The target is Protein SEC13 homolog.

Target sequence: MGVNSVSWAPATSPGSIVSSAPGPGSVGNRRFVTGGSDNVLKIWSFDPASQSYKQEGEPLTGHTDWVRDVAWSPTVLQKSYIASASQDKTVRIWTSDPSSNGQWDSKVLNFDAPVWRVSWSLSGNVLAVSGADNKVSLWKENLRGEWECVKSIEE

Starting nanobody (VHH), numbered sequentially along the chain: QVQLVESGGGLVQAGGSLRLSCAASGRTSSIKAMGWFRQAQGKEREFVATIIRSGGRTYYTNSVKGRFTISRDDATNTVYLQMNSLKPEDTAIYYCAALELDTDILLHRERLYDYWGQGTQVTVSS

The two are predicted to dock like this:
């Protein structure tokens, strides 16, 4: 079973900052996400005590086929956002806030074909999605937290 | 509704300079980026440069980096393309394009852009 994609959280994202004594060069707790052929996402965080990365919480389940791509949003707002693209013809947008004790909720975007790639804009406000249908669609979250396709372009 | 009008095209000798202008009118508050594409005779339209309103970041195709500069005057909703060290291969119709989506990805894709000007001819002679 292979890992198909990995993506780092931004260094200043929620959960990346460790409370510590004052001092120059404070280091935040680094995190990344993986997705693969076991159909799940896994969150990994650096454990200072062991000086190694450990799986954070349970695997994120919902996809019913290979996770082909994952992308952690570069936004430094209150919530963390992760997008995943799957052979199951969906993208899932996973969200977690600092108060959720490591729990992630997801919203599902449905497509007519397997999805291969997800990519966030630099600001994190637009998600680009592409897959087997030779289209690139752009998505934004509205004020109610719902995701809308705002552009679709064919190659 | 947004309207784009290009100006500043013309004939210039190789090594010369031209400055193109694109004035936007109508519902200009919706515009999040403006840029330039060009189409040489017998060729597909290609990306030249774009400037994003938010933060003023600029993007260029490789063949014009260091020679062309895109800039924006927010007060007049006008975008400029300063073209220096012009070469015969820069000969083309130059089109202004505007985008209502605030994004920094896919800016080289002409199908991303919502509004287009009529084009202005630039001819660079040997």
């Amino acid at each position: 079973m292979g890992v198909n994609s990995v993506s780092w959280a931004p260094a200043t994202s929620p959960g990346s900052i460790v409370s510590s004594a004052p001092g120059p060069g404070s280091v935040g707790n680094r995190r990344f996400v993986t997705g693969g052929s076991d159909n799940v996402l896994k969150i990994w965080s650096f454990d200072p005590a062991s000086q190694s990365y450990k799986q954070e919480g349970e695997p994120l389940t919902g996809h019913t086929d290979w996770v082909r791509d994952v992308a952690w949003s570069p936004t430094v707002l209150q919530k963390s956002y992760i997008a995943s693209a799957s052979q199951d013809k969906t993208v899932r947008i996973w969200t977690s806030d600092p108060s959720s004790n490591g729990q992630w909720d997801s919203k599902v975007l449905n497509f007519d074909a397997p999805v291969w790639r997800v990519s966030w804009s630099l600001s994190g406000n637009v998600l680009a999605v592409s897959g087997a249908d030779n289209k690139v669609s752009l998505w934004k979250e509205n004020l109610r937290g719902e995701w809308e396709c705002v552009k679709s372009i064919e190659e | 509704q947004v309207q784009l009008v290009e100006s500043g095209g013309g004939l210039v000798q190789a090594g010369g300079s031209l400055r193109l202008s694109c004035a936007a009118s109508g519902r200009t508050s919706s515009i999040k980026a403006m840029g330039w594409f060009r189409q040489a005779q017998g060729k597909e339209r290609e990306f030249v440069a774009t400037i994003i309103r938010s933060g003023g970041r600029t993007y260029y195709t490789n063949s014009v980096k260091g020679r062309f500069t895109i800039s924006r005057d927010d007060a007049t909703n006008t975008v400029y393309l300063q073209m220096n060290s012009l070469k015969p291969e820069d000969t083309a119709i130059y089109y202004c394009a505007a985008l209502e989506l605030d994004t920094d990805i896919l800016l080289h894709r002409e199908r991303l852009y919502d509004y287009w000007g009529q084009g202005t001819q630039v001819t660079v002679s040997s």

All structures and changes in binding described here are computational predictions, not observations.

The p.Ile105Trp + p.Leu112Val variant's predicted engagement with the target fades sharply. In the starting binder's CDR3, Ile105 rests against target Ser121 and Ala128, while Leu112 lies along target Lys151 and hydrogen-bonds to it through its own backbone. The variant cannot be placed reliably. The indole may be too bulky or the valine too short, and the starting design remains the running best.

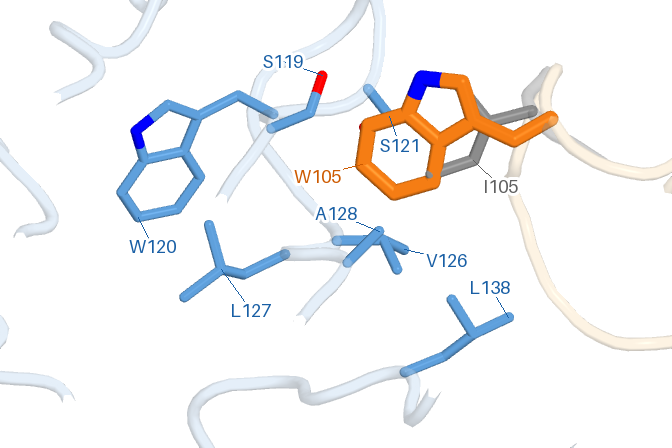
The p.Ile105Trp swap near target Ser119, Ser121 and Ala128, with the old side chain gray, the new one orange and target residues blue. These views use one predicted model apiece and draw its polar contacts as dashes; a bond that most other predictions lack is treated as absent in the text.

With p.Leu101Gly, the binder is predicted to grip the target far worse. Leu101 of CDR3 touches target Val150, and without it no dependable binding mode emerges. Glycine removes a hydrophobic side chain and loosens the backbone, and either could unsettle the loop. The swap is dropped.

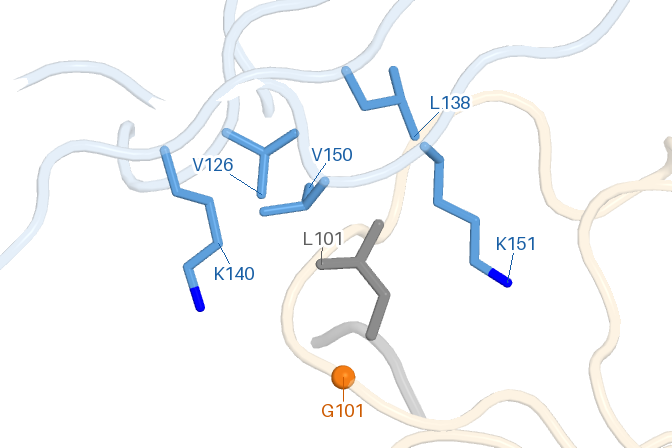
The p.Leu101Gly swap laid onto the earlier pose, near target Val126, Leu138 and Val150.

Introduced into the binder, p.Ile105Pro + p.Leu106Pro gives a predicted affinity that is severely compromised. Binder Ile105 meets target Ser121 and Ala128, and Leu106 meets target Leu138. The variant's placement is uncertain, plausibly because consecutive prolines restrict the loop and remove backbone amide hydrogens. Neither is kept.

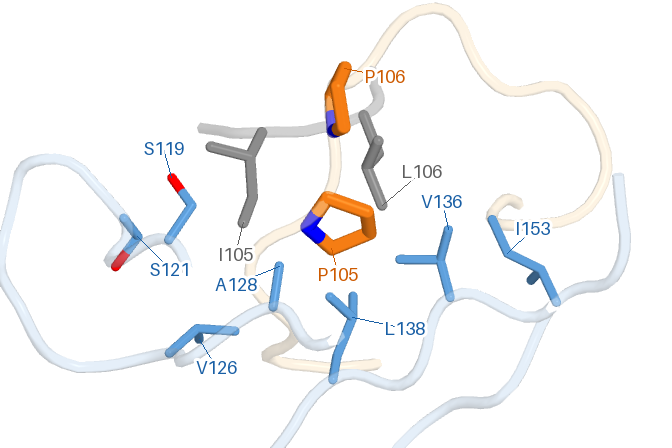
The p.Ile105Pro + p.Leu106Pro swaps laid onto the earlier pose, near target Ser121, Ala128 and Leu138.

In the p.Leu106Arg + p.Arg109Glu + p.Leu112Arg variant, modelled recognition of the target is much poorer, with no trustworthy pose. Arginines replace the leucines beside hydrophobic target Leu138 and positive target Lys151, while the binder's Arg109 salt bridge to target Glu155 gives way to a pairing of like charges. Any of these could be responsible, and all are discarded.

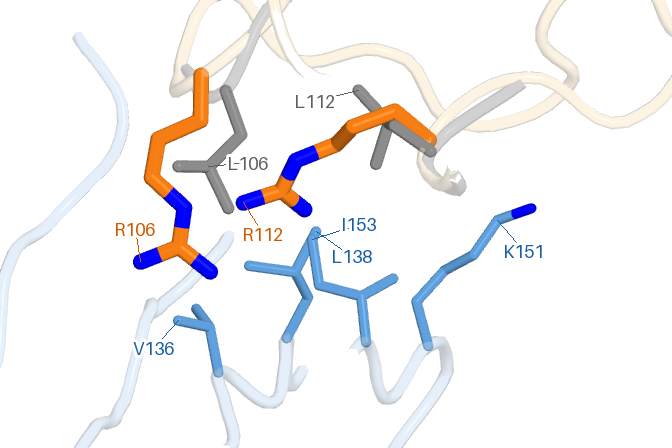
The p.Leu106Arg and p.Leu112Arg swaps laid onto the earlier pose, near target Leu138, Lys151 and Ile153.

With p.Ile105Phe in place, the binder is predicted to outbind the running best. Where isoleucine reaches only target Ser121 and Ala128, the ring also touches Ser119, Trp120, Val126 and Leu138. It probably fills a largely nonpolar patch more completely. This design becomes the running best.

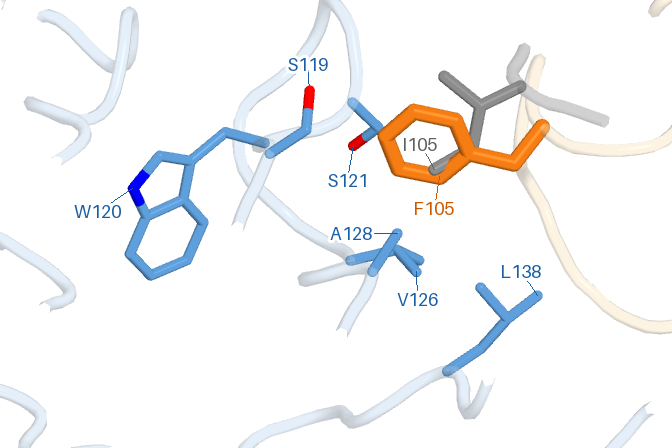
The p.Ile105Phe swap among target Ser119, Trp120, Ser121, Val126, Ala128 and Leu138.

Following p.Phe105Tyr, predicted affinity falls steeply relative to the running best. The phenyl ring's broad contact, from target Ser119 to Leu138, gives way to an unresolved placement. The only addition is a hydroxyl, which may find neither room nor a hydrogen-bond partner at the ring's tip. Phe105 stays.

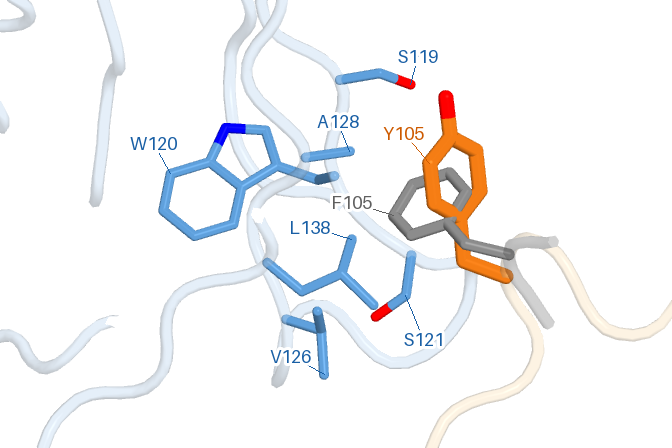
The p.Phe105Tyr swap near target Ser119, Trp120, Ala128 and Leu138.

The p.Thr103Arg + p.Leu112Val variant's engagement with the target likely weakens greatly. In the running best, binder Thr103 only grazes target Val126, while Leu112 contacts Lys151 and Ile153 and bonds to the former through its backbone. No credible complex results. A long cation may suit the valine surface poorly, or the shortened residue 112 may lose its reach. Both swaps are left behind.

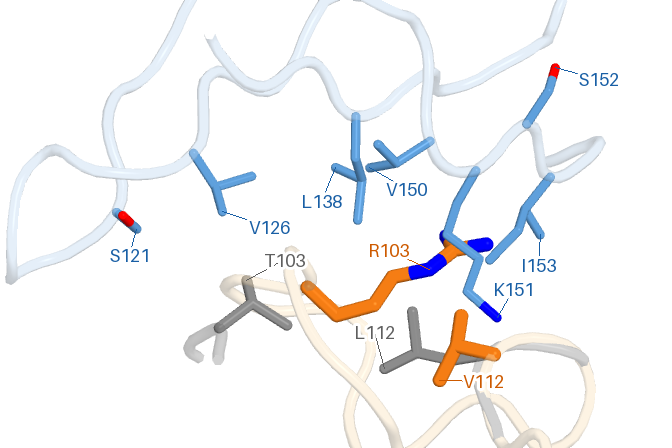
The p.Thr103Arg + p.Leu112Val swaps laid onto the earlier pose, near target Val126, Lys151 and Ile153.

With p.Asp104Glu + p.Phe105Gln + p.Arg109Lys, the binder is expected to grip the target better. Glu104 retains contact with target Leu122, adding a hydrogen bond to its backbone and a contact with Ser121. Gln105 gives up most of the ring's contacts but still touches Ser121 and bonds to the backbone of target Ser119. Lys109 exchanges a bond to the target's Glu154 backbone for a salt bridge with Glu155 and contact with Ile153.

Elsewhere, binder Thr103 settles against Val126, Asp102 loses its backbone bond to Asn125, and Leu112 loses its packing with Lys151. The new polar pairings may outweigh these losses, though no single swap can be credited. All three enter the running best.

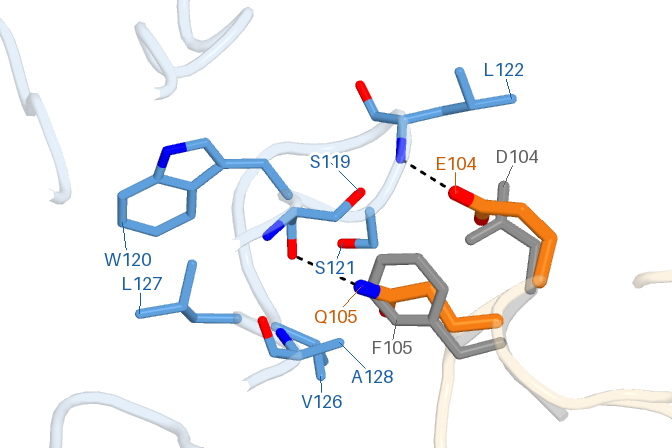
The p.Asp104Glu and p.Phe105Gln swaps near target Ser119, Ser121 and Leu122.

Introducing p.Thr103Ile + p.Glu104Leu + p.Leu112Met lowers the computed affinity. The binder shifts, and residue 103 moves from target Val126 to Ser119, Trp120, Ser121 and Ala128. Leu104 touches target Leu122 but cannot hydrogen-bond through its side chain, and binder Asp102 takes up contact and bonding there. Met112 keeps Ile153 and gains Leu138 but lacks the bond to Lys151, while binder Leu101 leaves Val150. The added hydrophobic contact apparently fails to compensate, so the running best stands.

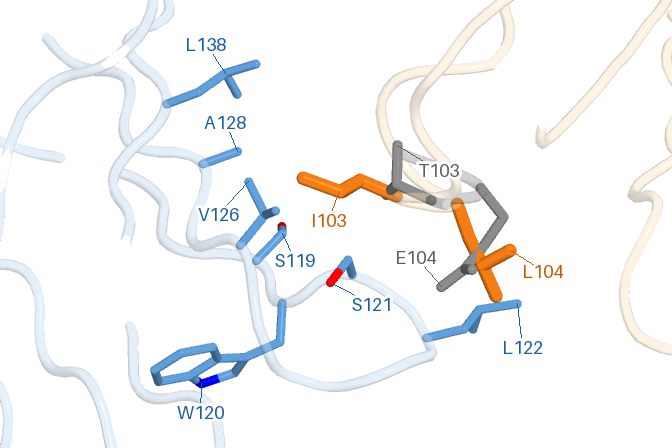
The p.Thr103Ile and p.Glu104Leu swaps near target Ser121, Leu122 and Val126, with the old binder laid onto the new pose.

In the p.Leu101Ala variant, predicted recognition is far poorer. Binder Leu101 now nestles among target Val126, Leu138, Lys140 and Val150, and with alanine the model finds no convincing fit. Since alanine lacks glycine's unusual flexibility, lost hydrophobic bulk is the likelier explanation for both results. Leucine is retained.

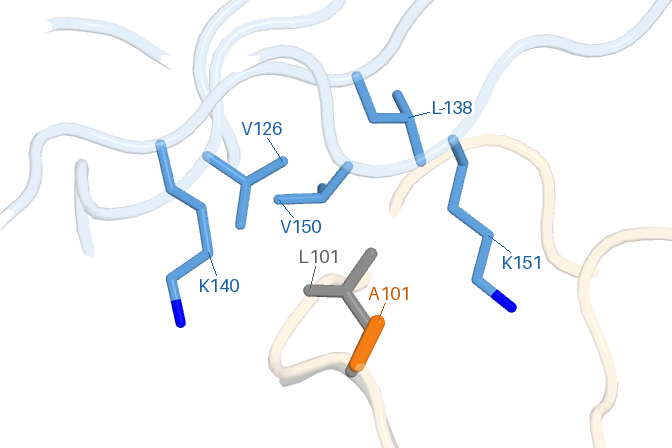
The p.Leu101Ala swap laid onto the earlier pose, near target Val126, Leu138, Lys140 and Val150.

With p.Glu104Ile + p.Lys109Asn in place, the binder is predicted to underperform the running best by a wide margin, and its position is uncertain. Isoleucine cannot reproduce Glu104's side-chain bond to the target's Leu122 backbone, and neutral asparagine cannot replace Lys109's salt bridge with target Glu155. Either loss may matter, and neither swap is adopted.

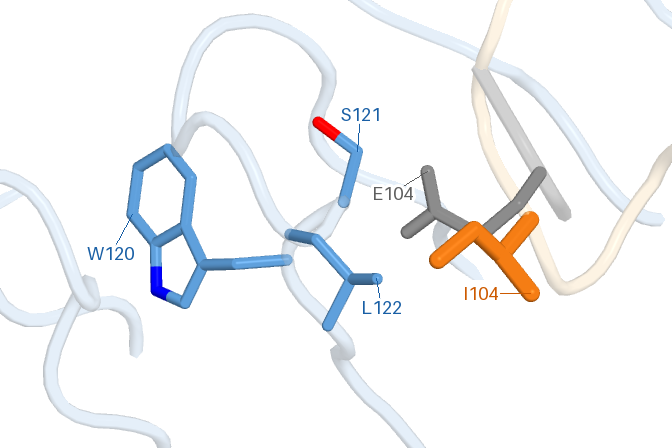
The p.Glu104Ile swap laid onto the earlier pose, near target Trp120, Ser121 and Leu122.

After p.Leu112Thr, modelled affinity decreases sharply against the running best. Binder Leu112 leans on target Ile153 and bonds through its backbone to Lys151, whereas the threonine variant has no reliable orientation. A short, β-branched side chain may cover Ile153 poorly or disturb that backbone geometry, which would also fit the valine designs. Leu112 stays.

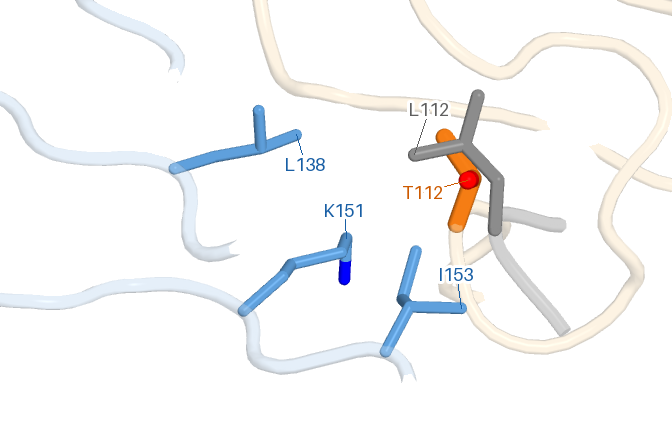
The p.Leu112Thr swap near target Leu138, Lys151 and Ile153.

The p.Glu104Asp + p.Glu110Arg variant's engagement with the target likely intensifies. The restored Asp104 gives up target Ser121 but preserves both the contact and the hydrogen bond with Leu122, and binder Asp102 regains its backbone bond to target Asn125. Residue 110 has no persistent target contact before or after. The shorter acid may seat the loop better, or the charge reversal may act indirectly. Both are carried forward in the new running best.

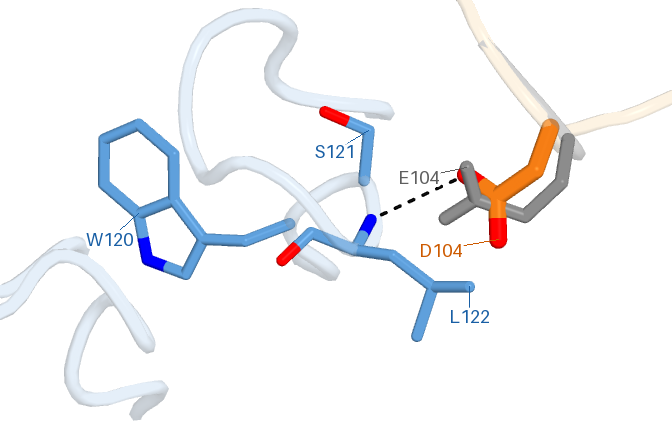
The p.Glu104Asp swap near target Trp120, Ser121 and Leu122.

With p.Tyr59Thr + p.Leu99Asn, the binder's predicted grip is much worse. Tyr59 in CDR2 and Leu99 in CDR3 only brush target Leu122 and Lys151, respectively, and their replacements make no lasting contact. Binder Leu112 loses both Lys151 and Ile153, and Asp102 bonds to Asn125 through its side chain instead of its backbone. One or both original residues may therefore support the loop's shape, and the swaps are rejected.

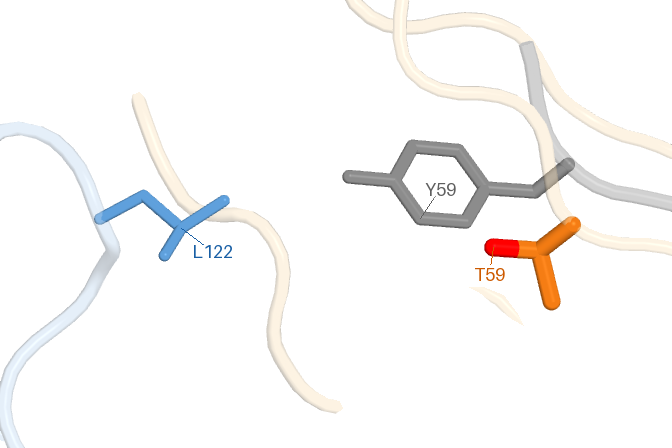
The p.Tyr59Thr swap beside target Leu122.

Returning to the starting residue with p.Gln105Ile greatly compromises predicted affinity. Isoleucine touches target Ser121 and Ala128 but cannot make glutamine's bond to the Ser119 backbone. Binder Leu101 trades Lys140 for Lys151, Arg57 leaves Leu122, and Leu112 leaves Ile153. This lone swap shows that glutamine is favored over isoleucine here, perhaps because its bond helps align the loop. Gln105 is kept.

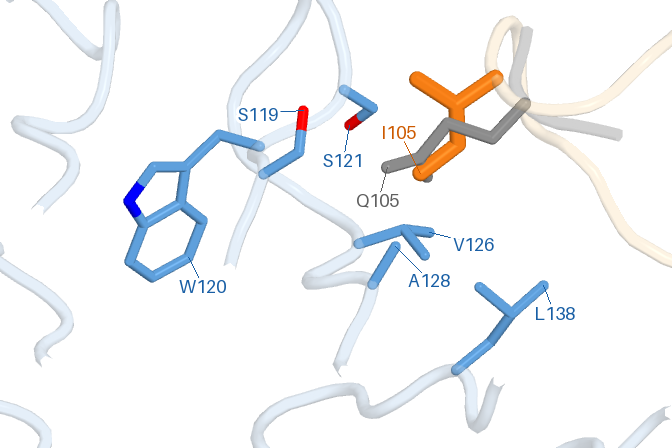
The p.Gln105Ile swap near target Ser119, Ser121 and Ala128.

In the p.Leu106Phe + p.Asp114Asn variant, computed recognition is markedly poorer. Phe106 adds target Ala128 to leucine's contacts with Val136 and Leu138, but neutral Asn114 only skims target Lys151, where aspartate forms a salt bridge. The backbone bond to Lys151 also passes from binder Leu112 to Arg111. The lost charge pair is a plausible cause, as is displacement by the larger ring. Neither swap is retained.

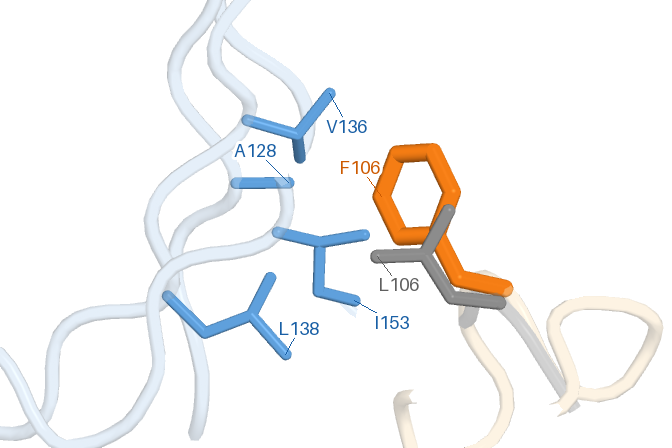
The p.Leu106Phe swap near target Ala128, Val136, Leu138 and Ile153.

With p.Leu99Phe + p.Asp104Glu, the binder is predicted to fall far short of the running best. Phe99 loses leucine's faint contact with target Lys151, and Glu104 hardly reaches Leu122, no longer bonding to it. Binder Arg57 leaves Leu122, and the backbone bonds of Asp102 and Leu112 disappear. Asp102 instead forms side-chain bonds to target Ser123 and Asn125, and Lys109 gains Ile153. Glutamate at 104 appears in an earlier running best, so the bulkier residue 99 or the changed context may be responsible. The pair is discarded.

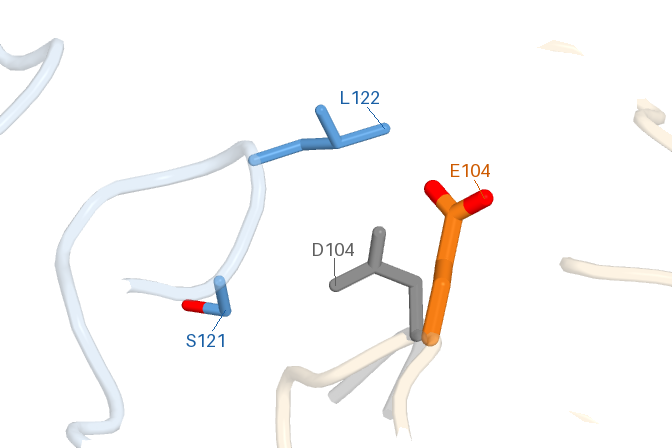
The p.Asp104Glu swap near target Ser121 and Leu122.

The best design overall carries p.Ile105Gln + p.Arg109Lys + p.Glu110Arg relative to the start. It is predicted to bind far better, with a confidently modelled interface.

Final sequence: QVQLVESGGGLVQAGGSLRLSCAASGRTSSIKAMGWFRQAQGKEREFVATIIRSGGRTYYTNSVKGRFTISRDDATNTVYLQMNSLKPEDTAIYYCAALELDTDQLLHKRRLYDYWGQGTQVTVSS

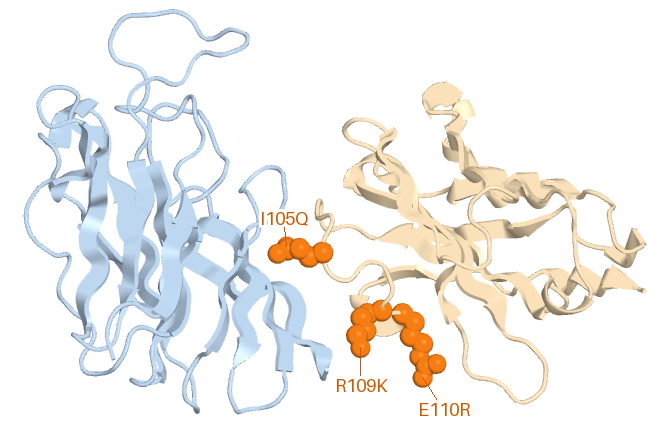
The final complex, with the target pale blue, the binder pale orange and side chains differing from the start as orange spheres.

The predictions favor a CDR3 that combines hydrophobic anchors with well-placed polar bonds. Binder Leu101 covers target Val126, Leu138, Lys140 and Val150, Leu106 covers Val136 and Leu138, and Leu112 covers Ile153, with smaller contributions from Thr103 on Val126 and CDR2 Arg57 on Leu122. Position 105 favors glutamine bonding to the target's Ser119 backbone, although phenylalanine also improves on isoleucine. Acids are present at 104, bonding to the Leu122 backbone, and at 114, pairing with Lys151, in every running best, while the backbones of Asp102 and Leu112 secure target Asn125 and Lys151 in the final design. Lys109 and Arg110 accompany predicted gains without steady contacts of their own in that design.

Single swaps argue against shrinking residue 101, threonine at 112, and tyrosine or isoleucine at 105. Less directly, the combined swaps argue against prolines at 105 and 106, charges in place of the leucine anchors, removal of the acids at 104 and 114, and changes to the possible loop supports Tyr59 and Leu99.